Target, a transcriptional repressor from Campylobacterota: MNYENLLRGHSLKVTPQRLGILSLMEKEGHVSVEDLFTKIKKTFPSISLATLYKNMTAMISVDLVKEVTIPNMKAKYEIIKAEHSHVLCEKCGEFKDIDLDMSGVLKTAKENSHYEMHHVDLVLSGICPECQSS

Starting design, a 70-residue minibinder: SRRKRRIARIVRRVLRVAGLSEADYSESMIRNMSKDEAENLLEPIYFKSKSAEVDAAIFAALAELEEMDD

Predicted starting complex, target first:
């Protein structure tokens, strides 16, 4: 992924801290602020939580990054990509992407509510394959 | 100063949301905090928190502190 082009495509100033943040987020997939802060300090030892949050807020405000709300857990953050859903293992806390065809669900939702749908957030909770075999 | 009073207000709000007593912190220190000192106080609270409400309050406080220099 070319993070410099990604930042410019969203009209954000290219900075070493933002490039580092995006690289870590891509590597981790979904990351909490705590994990991101711990890892980014390895590259930028003097970065503050306030500075990290400022960079995260800037990237969220231009739809480069989004917050993913998880029941009873600290929020995770990811680089915005093609629409997808999430699964959460209730036993071990594993959090993964899944692709679901939401077209039928959205069509029915529009028909039954008469809303113009702009956004969907879906987290499915269950038991992952490893926890099922324990 | 007006700046220090605003910083103290921000910090006290987070302490209240987190359920932490101001008595556990020096009143003189809170009233006289710099921006950096306030951020250093808030960071451990964030890392120990398991509450989305506390997390939101801390991020709101960090945003307010950052705006004071911009």
């Amino acid at each position: 992924m070319n993070y410099e082009n990604l930042l410019r495509g969203h009209s954000l100033k290219v900075t070493p801290q933002r490039l580092g943040i995006l690289s870590l987020m891509e590597k981790e997939g979904h990351v909490s602020v705590e994990d991101l802060f711990t890892k980014i300090k390895k590259t930028f030892p003097s970065i503050s939580l306030a500075t990290l949050y400022k960079n995260m807020t800037a990237m969220i405000s231009v739809d480069l990054v989004k917050e993913v709300t998880i029941p009873n857990m600290k929020a995770k953050y990811e680089i915005i990509k093609a629409e997808h859903s999430h699964v959460l293992c209730e036993k071990c806390g594993e959090f993964k992407d899944i692709d679901l065809d939401m077209s039928g669900v959205l069509k029915t939702a529009k028909e039954n509510s008469h809303y113009e749908m702009h956004h969907v957030d879906l987290v499915l909770s269950g038991i992952c394959p490893e926890c099922q075999s324990s | 100063s007006r700046r220090k009073r605003r910083i103290a207000r921000i910090v006290r709000r987070v302490l209240r949301v987190a359920g932490l007593s101001e008595a556990d912190y020096s009143e003189s220190m809170i009233r006289n905090m710099s921006k950096d000192e306030a951020e250093n106080l808030l960071e451990p609270i964030y890392f120990k928190s398991k509450s989305a409400e506390v997390d939101a309050a801390i991020f709101a406080a960090l945003a307010e502190l950052e705006e004071m220099d911009d």

The site on the target comprised the helical residues Val33, Glu34, Phe37, Leu49, Ala50, Tyr53 and Lys54, the strand residue Tyr77, and the loop residues Ser48, Asn72, Met73, Lys74 and Ala75. All structures and binding outcomes here were predicted by computation, and none was measured. A script chose each round's substitutions and applied them to the current lead, the best binder up to that point. The first lead was the starting design, which could not be placed on the target with confidence.

## Round 1: positions 43 and 62

The predicted effect of p.Glu43Asn/p.Leu62Tyr on binding was negative. The pair removed a negative charge from the binder's helix 3 and put a larger, hydroxyl-bearing ring on helix 4. Neither version docked reliably, so no contact could account for the decline, and the starting design stayed in place.

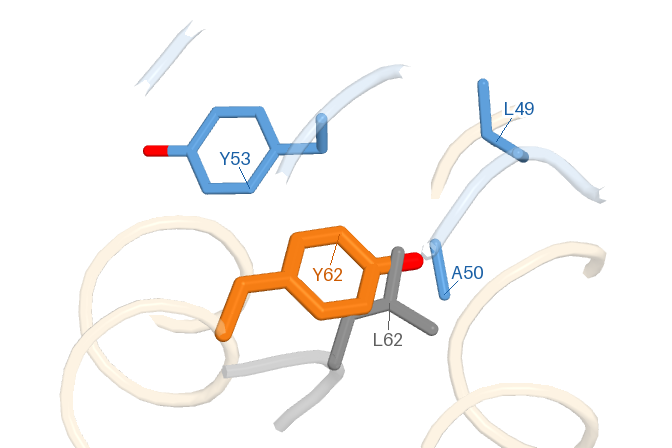
The p.Leu62Tyr substitution near target Leu49, Ala50 and Tyr53, with the old side chain gray, the new one orange and target residues blue, as in all the close-ups. Each close-up shows one of several predicted models, with close polar atoms joined by dashes; the discussion ignores those that don't recur across predictions.

## Round 2: position 62

Modelling suggested that p.Leu62Phe, versus the current lead, left binding about the same. This helix 4 position remained hydrophobic while trading a branched side chain for a flat ring. The binder's placement was still uncertain, and the substitution was not kept.

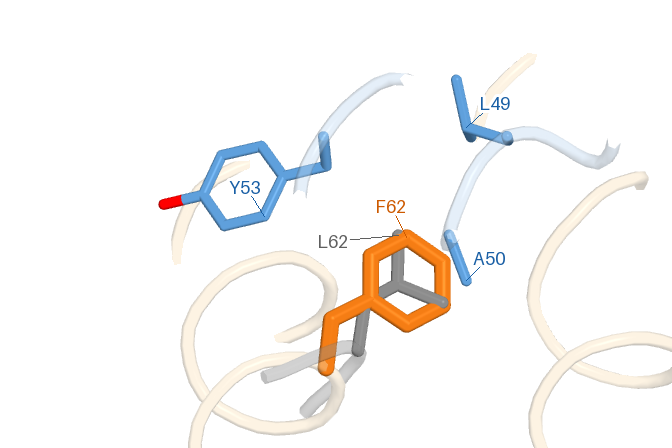
The p.Leu62Phe substitution with target Leu49, Ala50 and Tyr53.

## Round 3: positions 47 and 55

The pair p.Phe47Asp/p.Asp55Ala was a predicted loss for binding. Helix 3 exchanged an aromatic ring for a small acid, while helix 4 lost a carboxylate. Giving up hydrophobic surface may have hurt, but without a trustworthy complex the two effects could not be separated. Both were discarded.

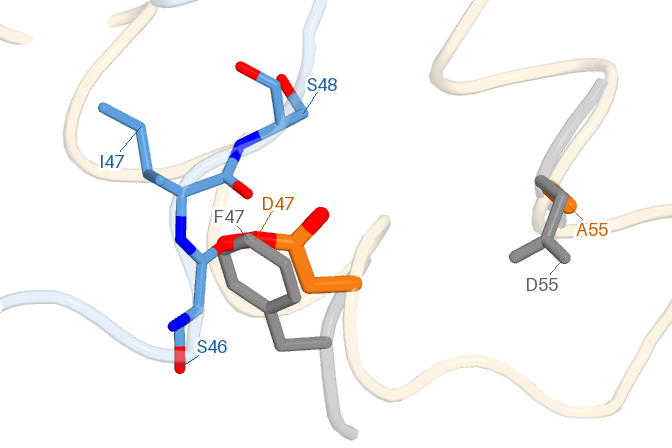
The p.Phe47Asp/p.Asp55Ala pair with target Ser46, Ile47 and Ser48, the old binder overlaid on the new pose.

## Round 4: position 52

What p.Ala52Gly did to predicted binding, relative to the current lead, was essentially nothing. It removed a methyl group from the beginning of helix 4, allowing the backbone more freedom. No defined binding mode emerged, and the lead was unchanged.

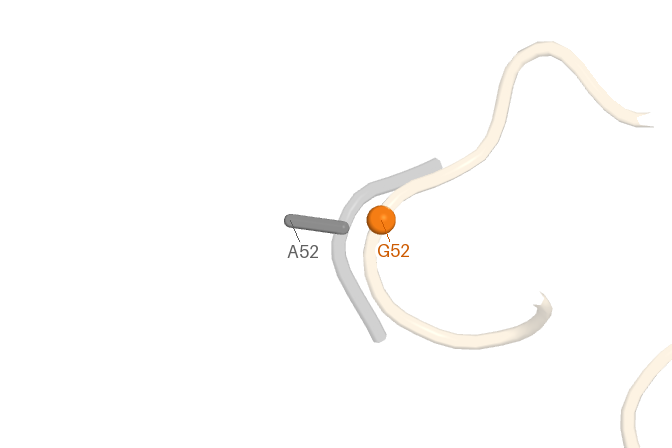
The p.Ala52Gly substitution, with no target residue near enough to draw.

## Round 5: positions 46 and 66

In terms of predicted binding, p.Tyr46Arg/p.Glu66Pro made the binder inferior to the current lead. A flexible cation replaced a ring in helix 3, and proline, which lacks the amide hydrogen used in helical hydrogen bonding, entered helix 4. Either could have been costly, but there were no dependable contacts to compare. The pair was dropped.

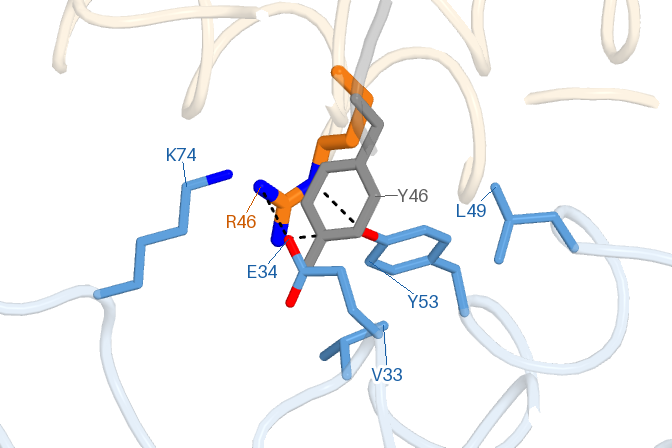
The p.Tyr46Arg substitution with target Val33, Glu34, Leu49, Tyr53 and Lys74.

## Round 6: position 66

The computed effect of p.Glu66Trp on binding was negative. A bulky, uncharged indole took the place of an acid late in helix 4. Because docking remained unresolved, the result suggested only that glutamate suited this position better, and the lead retained it.

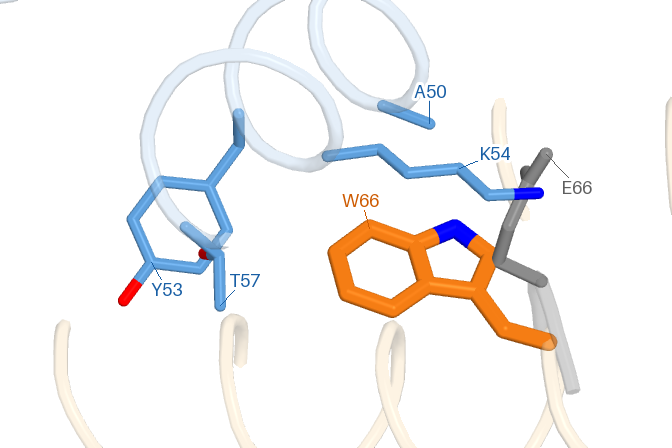
The p.Glu66Trp substitution with target Ala50, Tyr53, Lys54 and Thr57.

## Round 7: position 70

The models indicated that p.Asp70Ala did not appreciably change binding. It removed the side-chain charge from the binder's last residue, which lay in a loop. The binder still had no convincing position on the target, and the substitution was set aside.

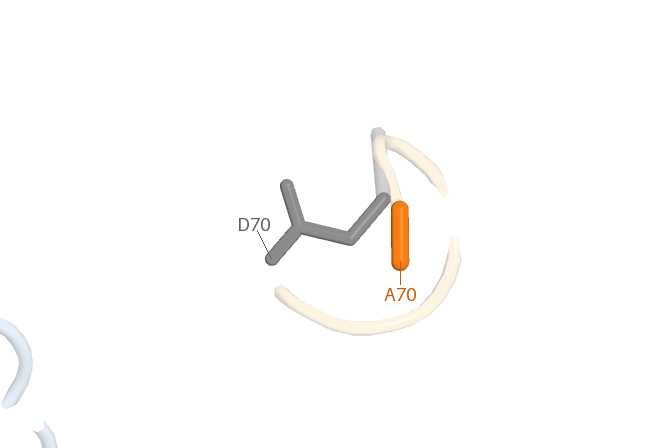
The p.Asp70Ala substitution, with the old binder overlaid on the new pose and no target residue within drawing range.

## Round 8: position 46

The p.Tyr46Met substitution was a loss for computed binding. Methionine preserved hydrophobic character in helix 3 but offered neither a rigid ring nor a hydroxyl. No reliable complex showed which mattered, although hydrophobicity alone seemed insufficient here. Tyrosine stayed.

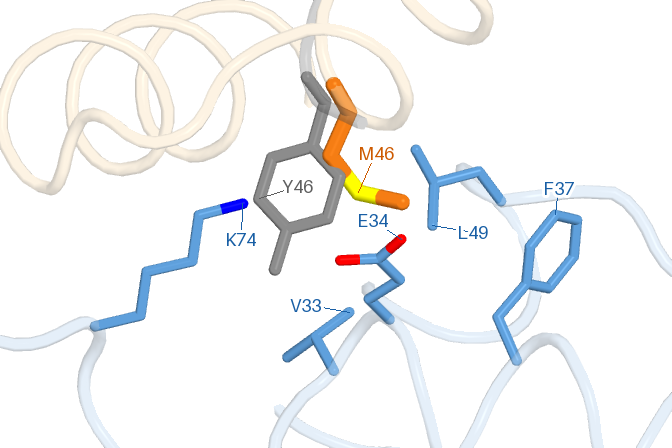
The p.Tyr46Met substitution with target Val33, Glu34, Phe37, Leu49 and Lys74.

## Round 9: position 55

Relative to the current lead, what p.Asp55Glu did to predicted binding was improve it greatly. The binder now adopted a well-defined pose, in which Glu55 on helix 4 lay against target Lys74 and hydrogen-bonded to the backbone of target Ala75. Both acids carry the same charge, so glutamate's extra methylene probably supplied the reach needed to engage this loop. The variant became the current lead.

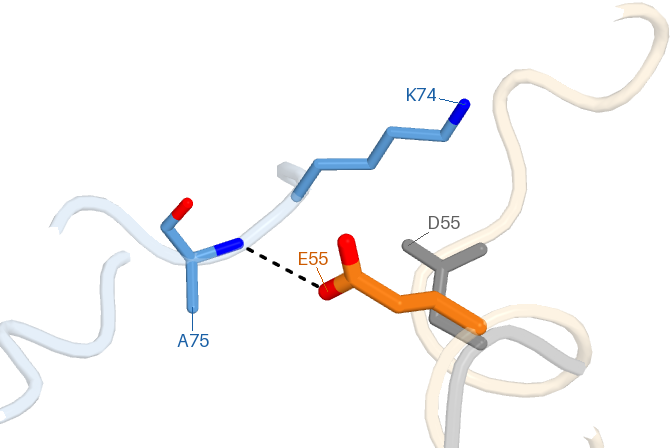
The p.Asp55Glu substitution with target Lys74 and Ala75.

## Round 10: positions 39 and 47

For binding the target, p.Glu39Asp/p.Phe47Tyr was expected to make the binder far inferior to the current lead. On helix 3, Glu39 had rested against target Ala50, and Phe47 against target Glu34 and Phe37. The variant no longer docked with confidence. The shorter acid may have fallen short of its partner, or the added hydroxyl may have fitted poorly where a plain ring had served. Neither was kept.

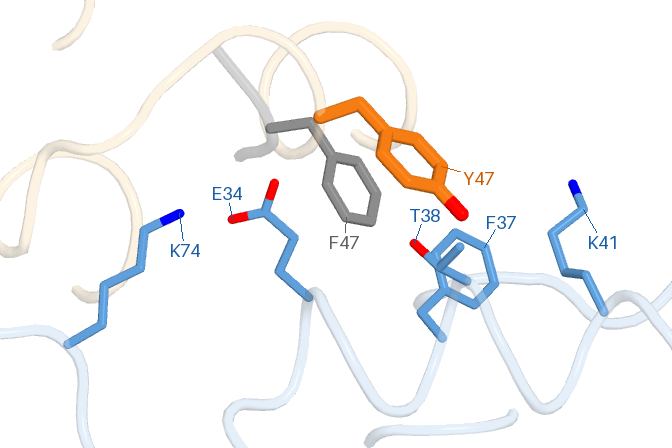
The p.Phe47Tyr substitution with target Glu34, Phe37, Thr38, Lys41 and Lys74.

## Round 11: position 50

The modelled effect of p.Lys50Pro on binding was negative. In the loop between the binder's helices 3 and 4, both lysine and proline only grazed target Lys74, so the contacts did not explain the result. Proline may have restricted the loop unfavorably. The lead kept Lys50.

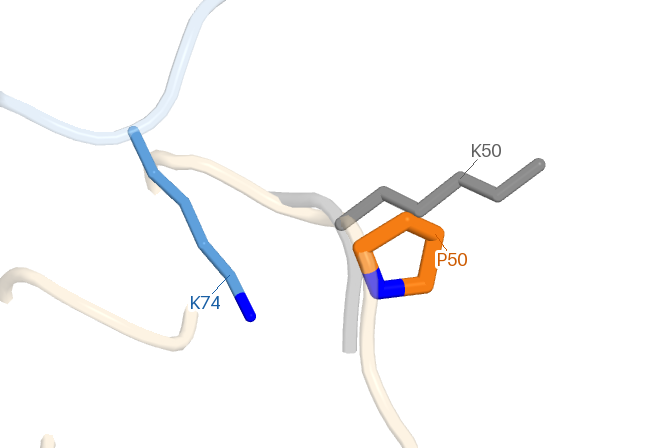
The p.Lys50Pro substitution with target Lys74.

## Round 12: positions 46 and 47

The modelled complex suggested that p.Tyr46Phe/p.Phe47Ala greatly loosened binding. Binder Tyr46 had packed against target Val33, Glu34, Leu49 and Lys74, hydrogen-bonding to the Glu34 backbone and, through its own backbone, to Lys74. Phe46 kept the first three packing partners and added target Phe37, but lost both hydrogen bonds and the packing against Lys74. Ala47 made no lasting contact where Phe47 had met target Glu34 and Phe37.

Elsewhere, binder Glu43 gained a salt bridge to target Lys41, and binder Ala52 settled against target Lys74. These apparently could not offset the missing hydroxyl and ring, whose separate costs remained unknown. The pair was rejected.

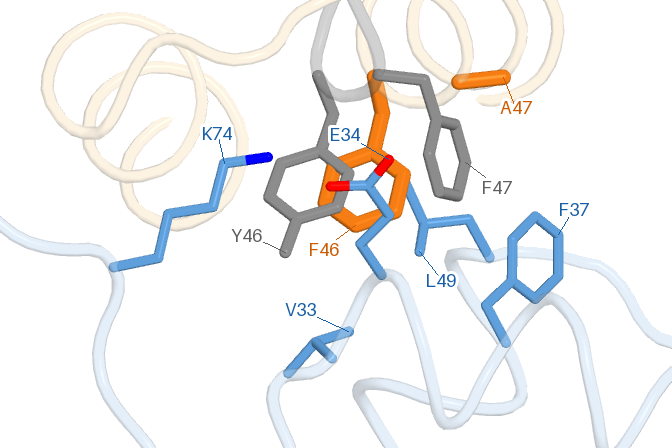
The p.Tyr46Phe/p.Phe47Ala pair with target Val33, Glu34, Phe37, Leu49 and Lys74.

## Round 13: positions 41 and 52

The pair p.Leu41Val/p.Ala52Gly was a predicted gain for binding. Neither leucine nor valine at position 41 of helix 3 made sustained contact with the target. Binder Ala52 had brushed target Asn72 and Met73, and Gly52 brushed Lys74 as well. So small a difference hardly explained the gain, which may have come from a subtle adjustment of the fold. Glycine alone had been neutral in round 4, before a pose was established, so neither substitution could claim the credit. Both entered the current lead.

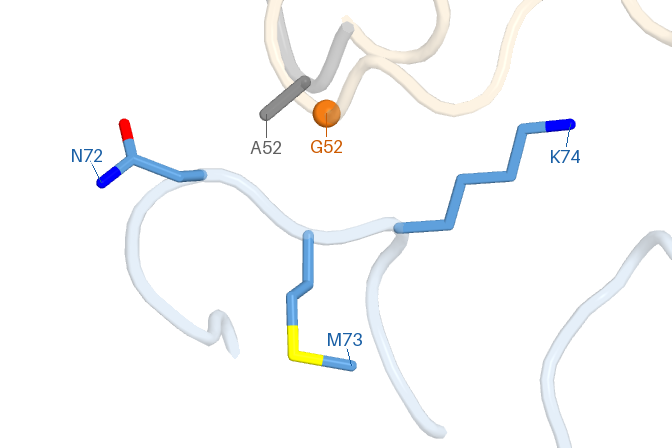
The p.Ala52Gly substitution with target Asn72, Met73 and Lys74.

## Round 14: positions 51 and 59

What p.Ser51Tyr/p.Phe59Tyr did to computed binding was reduce it sharply. The binder's loop residue Ser51 had lightly touched target Lys74, while Phe59 on helix 4 had packed against target Val33 and Tyr53. With the two tyrosines, the defined pose disappeared. A large ring may have crowded the loop, or a hydroxyl may have been unwelcome in the hydrophobic contact at position 59. The lead was unchanged.

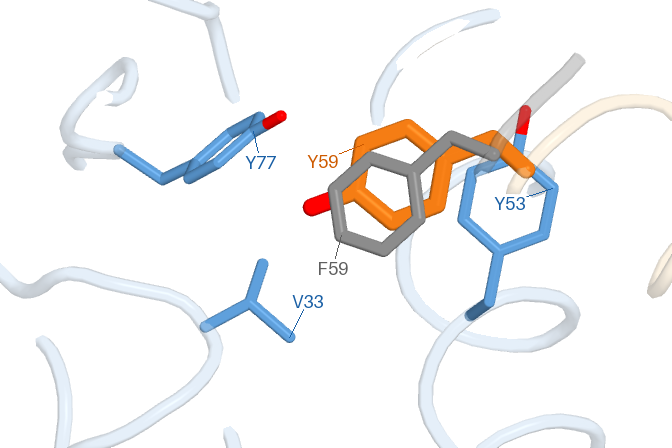
The p.Phe59Tyr substitution with target Val33, Tyr53 and Tyr77.

## Round 15: positions 39 and 43

In predicted binding, p.Glu39Lys/p.Glu43Met left the binder well below the current lead. Binder Glu39 had contacted target Ala50, and Glu43, one helical turn along, had lain against target Phe37 and Leu49 while hydrogen-bonding to the Leu49 backbone. The variant could not be placed reliably. Methionine cannot reproduce a carboxylate's hydrogen bonding, and lysine reversed the neighboring charge, so either could have been responsible. Both glutamates stayed.

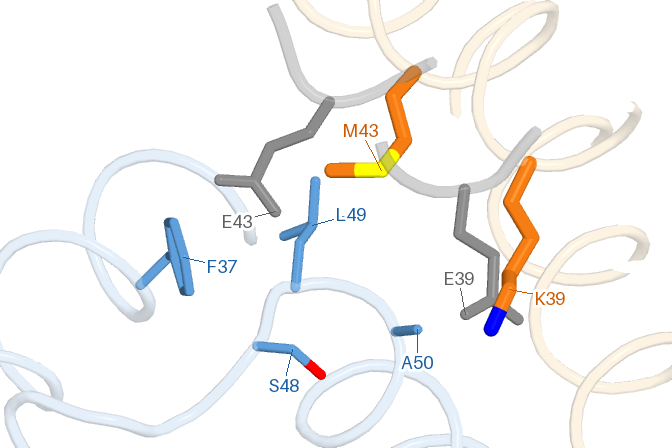
The p.Glu39Lys/p.Glu43Met pair with target Phe37, Ser48, Leu49 and Ala50.

## Round 16: positions 52 and 55

The predicted effect of p.Gly52Ala/p.Glu55Asp on binding was strongly negative. These reversions on helix 4 left no credible pose, where Gly52 had skimmed target Asn72, Met73 and Lys74, and Glu55 had engaged target Lys74 and the Ala75 backbone. Round 9 had shown that docking was possible with Ala52 once Glu55 was present, making the shortened acid the likelier cause. Neither reversion was kept.

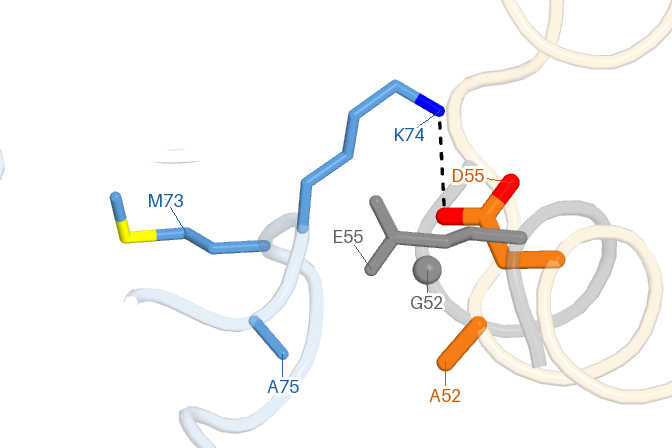
The p.Gly52Ala/p.Glu55Asp pair with target Met73, Lys74 and Ala75.

## Round 17: position 50

The modelled complex suggested that p.Lys50Pro, versus the current lead, loosened binding. Binder Lys50 had made glancing contact with target Asn72 and Lys74, and proline retained only the latter. The same substitution had hurt in round 11 with no change in contacts, so a constraint on the loop backbone or the loss of charge was a more consistent explanation. Lysine remained.

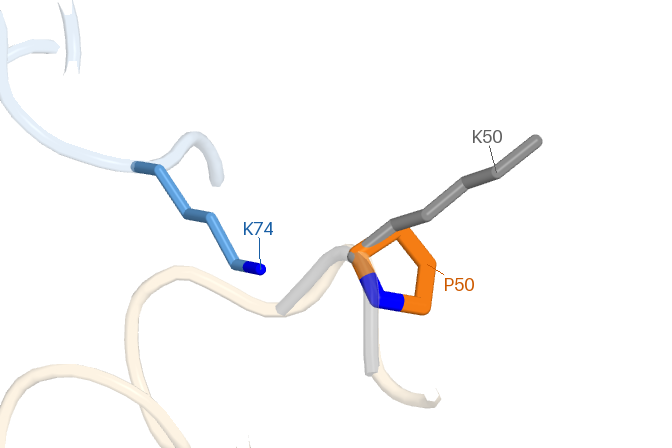
The p.Lys50Pro substitution with target Lys74.

## Round 18: positions 59 and 62

The pair p.Phe59Glu/p.Leu62Phe was a large predicted loss for binding. On helix 4, Phe59 had covered target Val33 and Tyr53, and Leu62 had covered target Leu49, Ala50 and Tyr53. The variant's placement became uncertain. Burying a carboxylate against such a hydrophobic surface is usually costly, which made Glu59 the main suspect, although it was not tested alone. The pair was discarded.

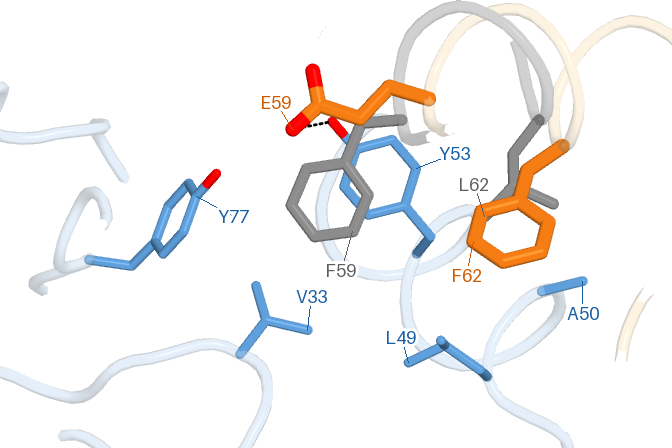
The p.Phe59Glu/p.Leu62Phe pair with target Val33, Leu49, Ala50, Tyr53 and Tyr77.

## Round 19: positions 62 and 70

What p.Leu62Phe/p.Asp70Gln did to predicted binding, relative to the current lead, was improve it. Binder Phe62 met the same target residues as leucine had, Leu49, Ala50 and Tyr53, and binder Phe47 gained packing against target Leu49. The terminal residue had no persistent target contact as either aspartate or glutamine.

The larger ring may have filled the hydrophobic patch better, though it had made no difference in the undocked binder of round 2, and a contribution from Gln70 could not be excluded. Its tolerance here further implicated Glu59 in round 18. Both substitutions were carried forward.

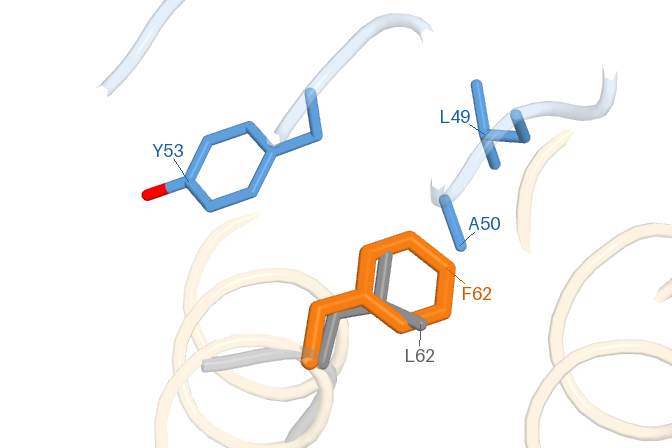
The p.Leu62Phe substitution with target Leu49, Ala50 and Tyr53.

## The resulting design

The best design overall came from round 19: SRRKRRIARIVRRVLRVAGLSEADYSESMIRNMSKDEAENVLEPIYFKSKSGEVEAAIFAAFAELEEMDQ

It differed from the start by p.Leu41Val/p.Ala52Gly/p.Asp55Glu/p.Leu62Phe/p.Asp70Gln. Its predicted binding was far better, and its interface was modelled with confidence.

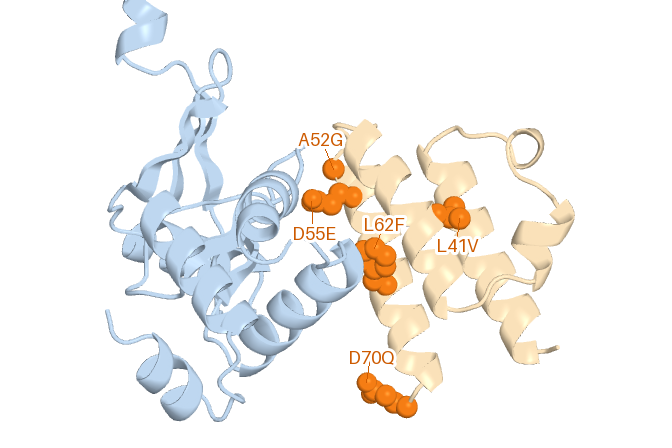
The whole final complex, with the target pale blue, the binder pale orange and side chains that differ from the start as orange spheres.

## What the predictions favored

The predictions favored a binder that covered the target's hydrophobic surface with aromatic rings from helices 3 and 4. Binder Phe47 lay against target Glu34, Phe37 and Leu49, Phe59 against target Val33 and Tyr53, and Phe62 against target Leu49, Ala50 and Tyr53, where leucine also served. Position 46 favored tyrosine, which combined packing with hydrogen bonds to the target's Glu34 backbone and Lys74. The backbone of binder Ser49 also bonded to target Lys74.

Around these rings, the models favored glutamates. The clearest case was binder Glu55, which reached target Lys74 and the Ala75 backbone and, unlike aspartate, supported a defined pose. Binder Glu43 hydrogen-bonded to the backbone of target Leu49, Glu39 rested on target Ala50, and Glu66 formed a salt bridge with target Lys54.

Single substitutions argued against Asp55, Met46, Pro50 and Trp66 in the binder. Paired substitutions, which were less conclusive, argued against shrinking Phe47, adding a hydroxyl or charge at position 47 or 59, removing the Tyr46 hydroxyl, enlarging Ser51, or replacing Glu39 and Glu43. Overall, the predictions favored nonpolar rings on the hydrophobic patch, acids long enough to reach the target's backbone, and a connecting loop free of proline at position 50.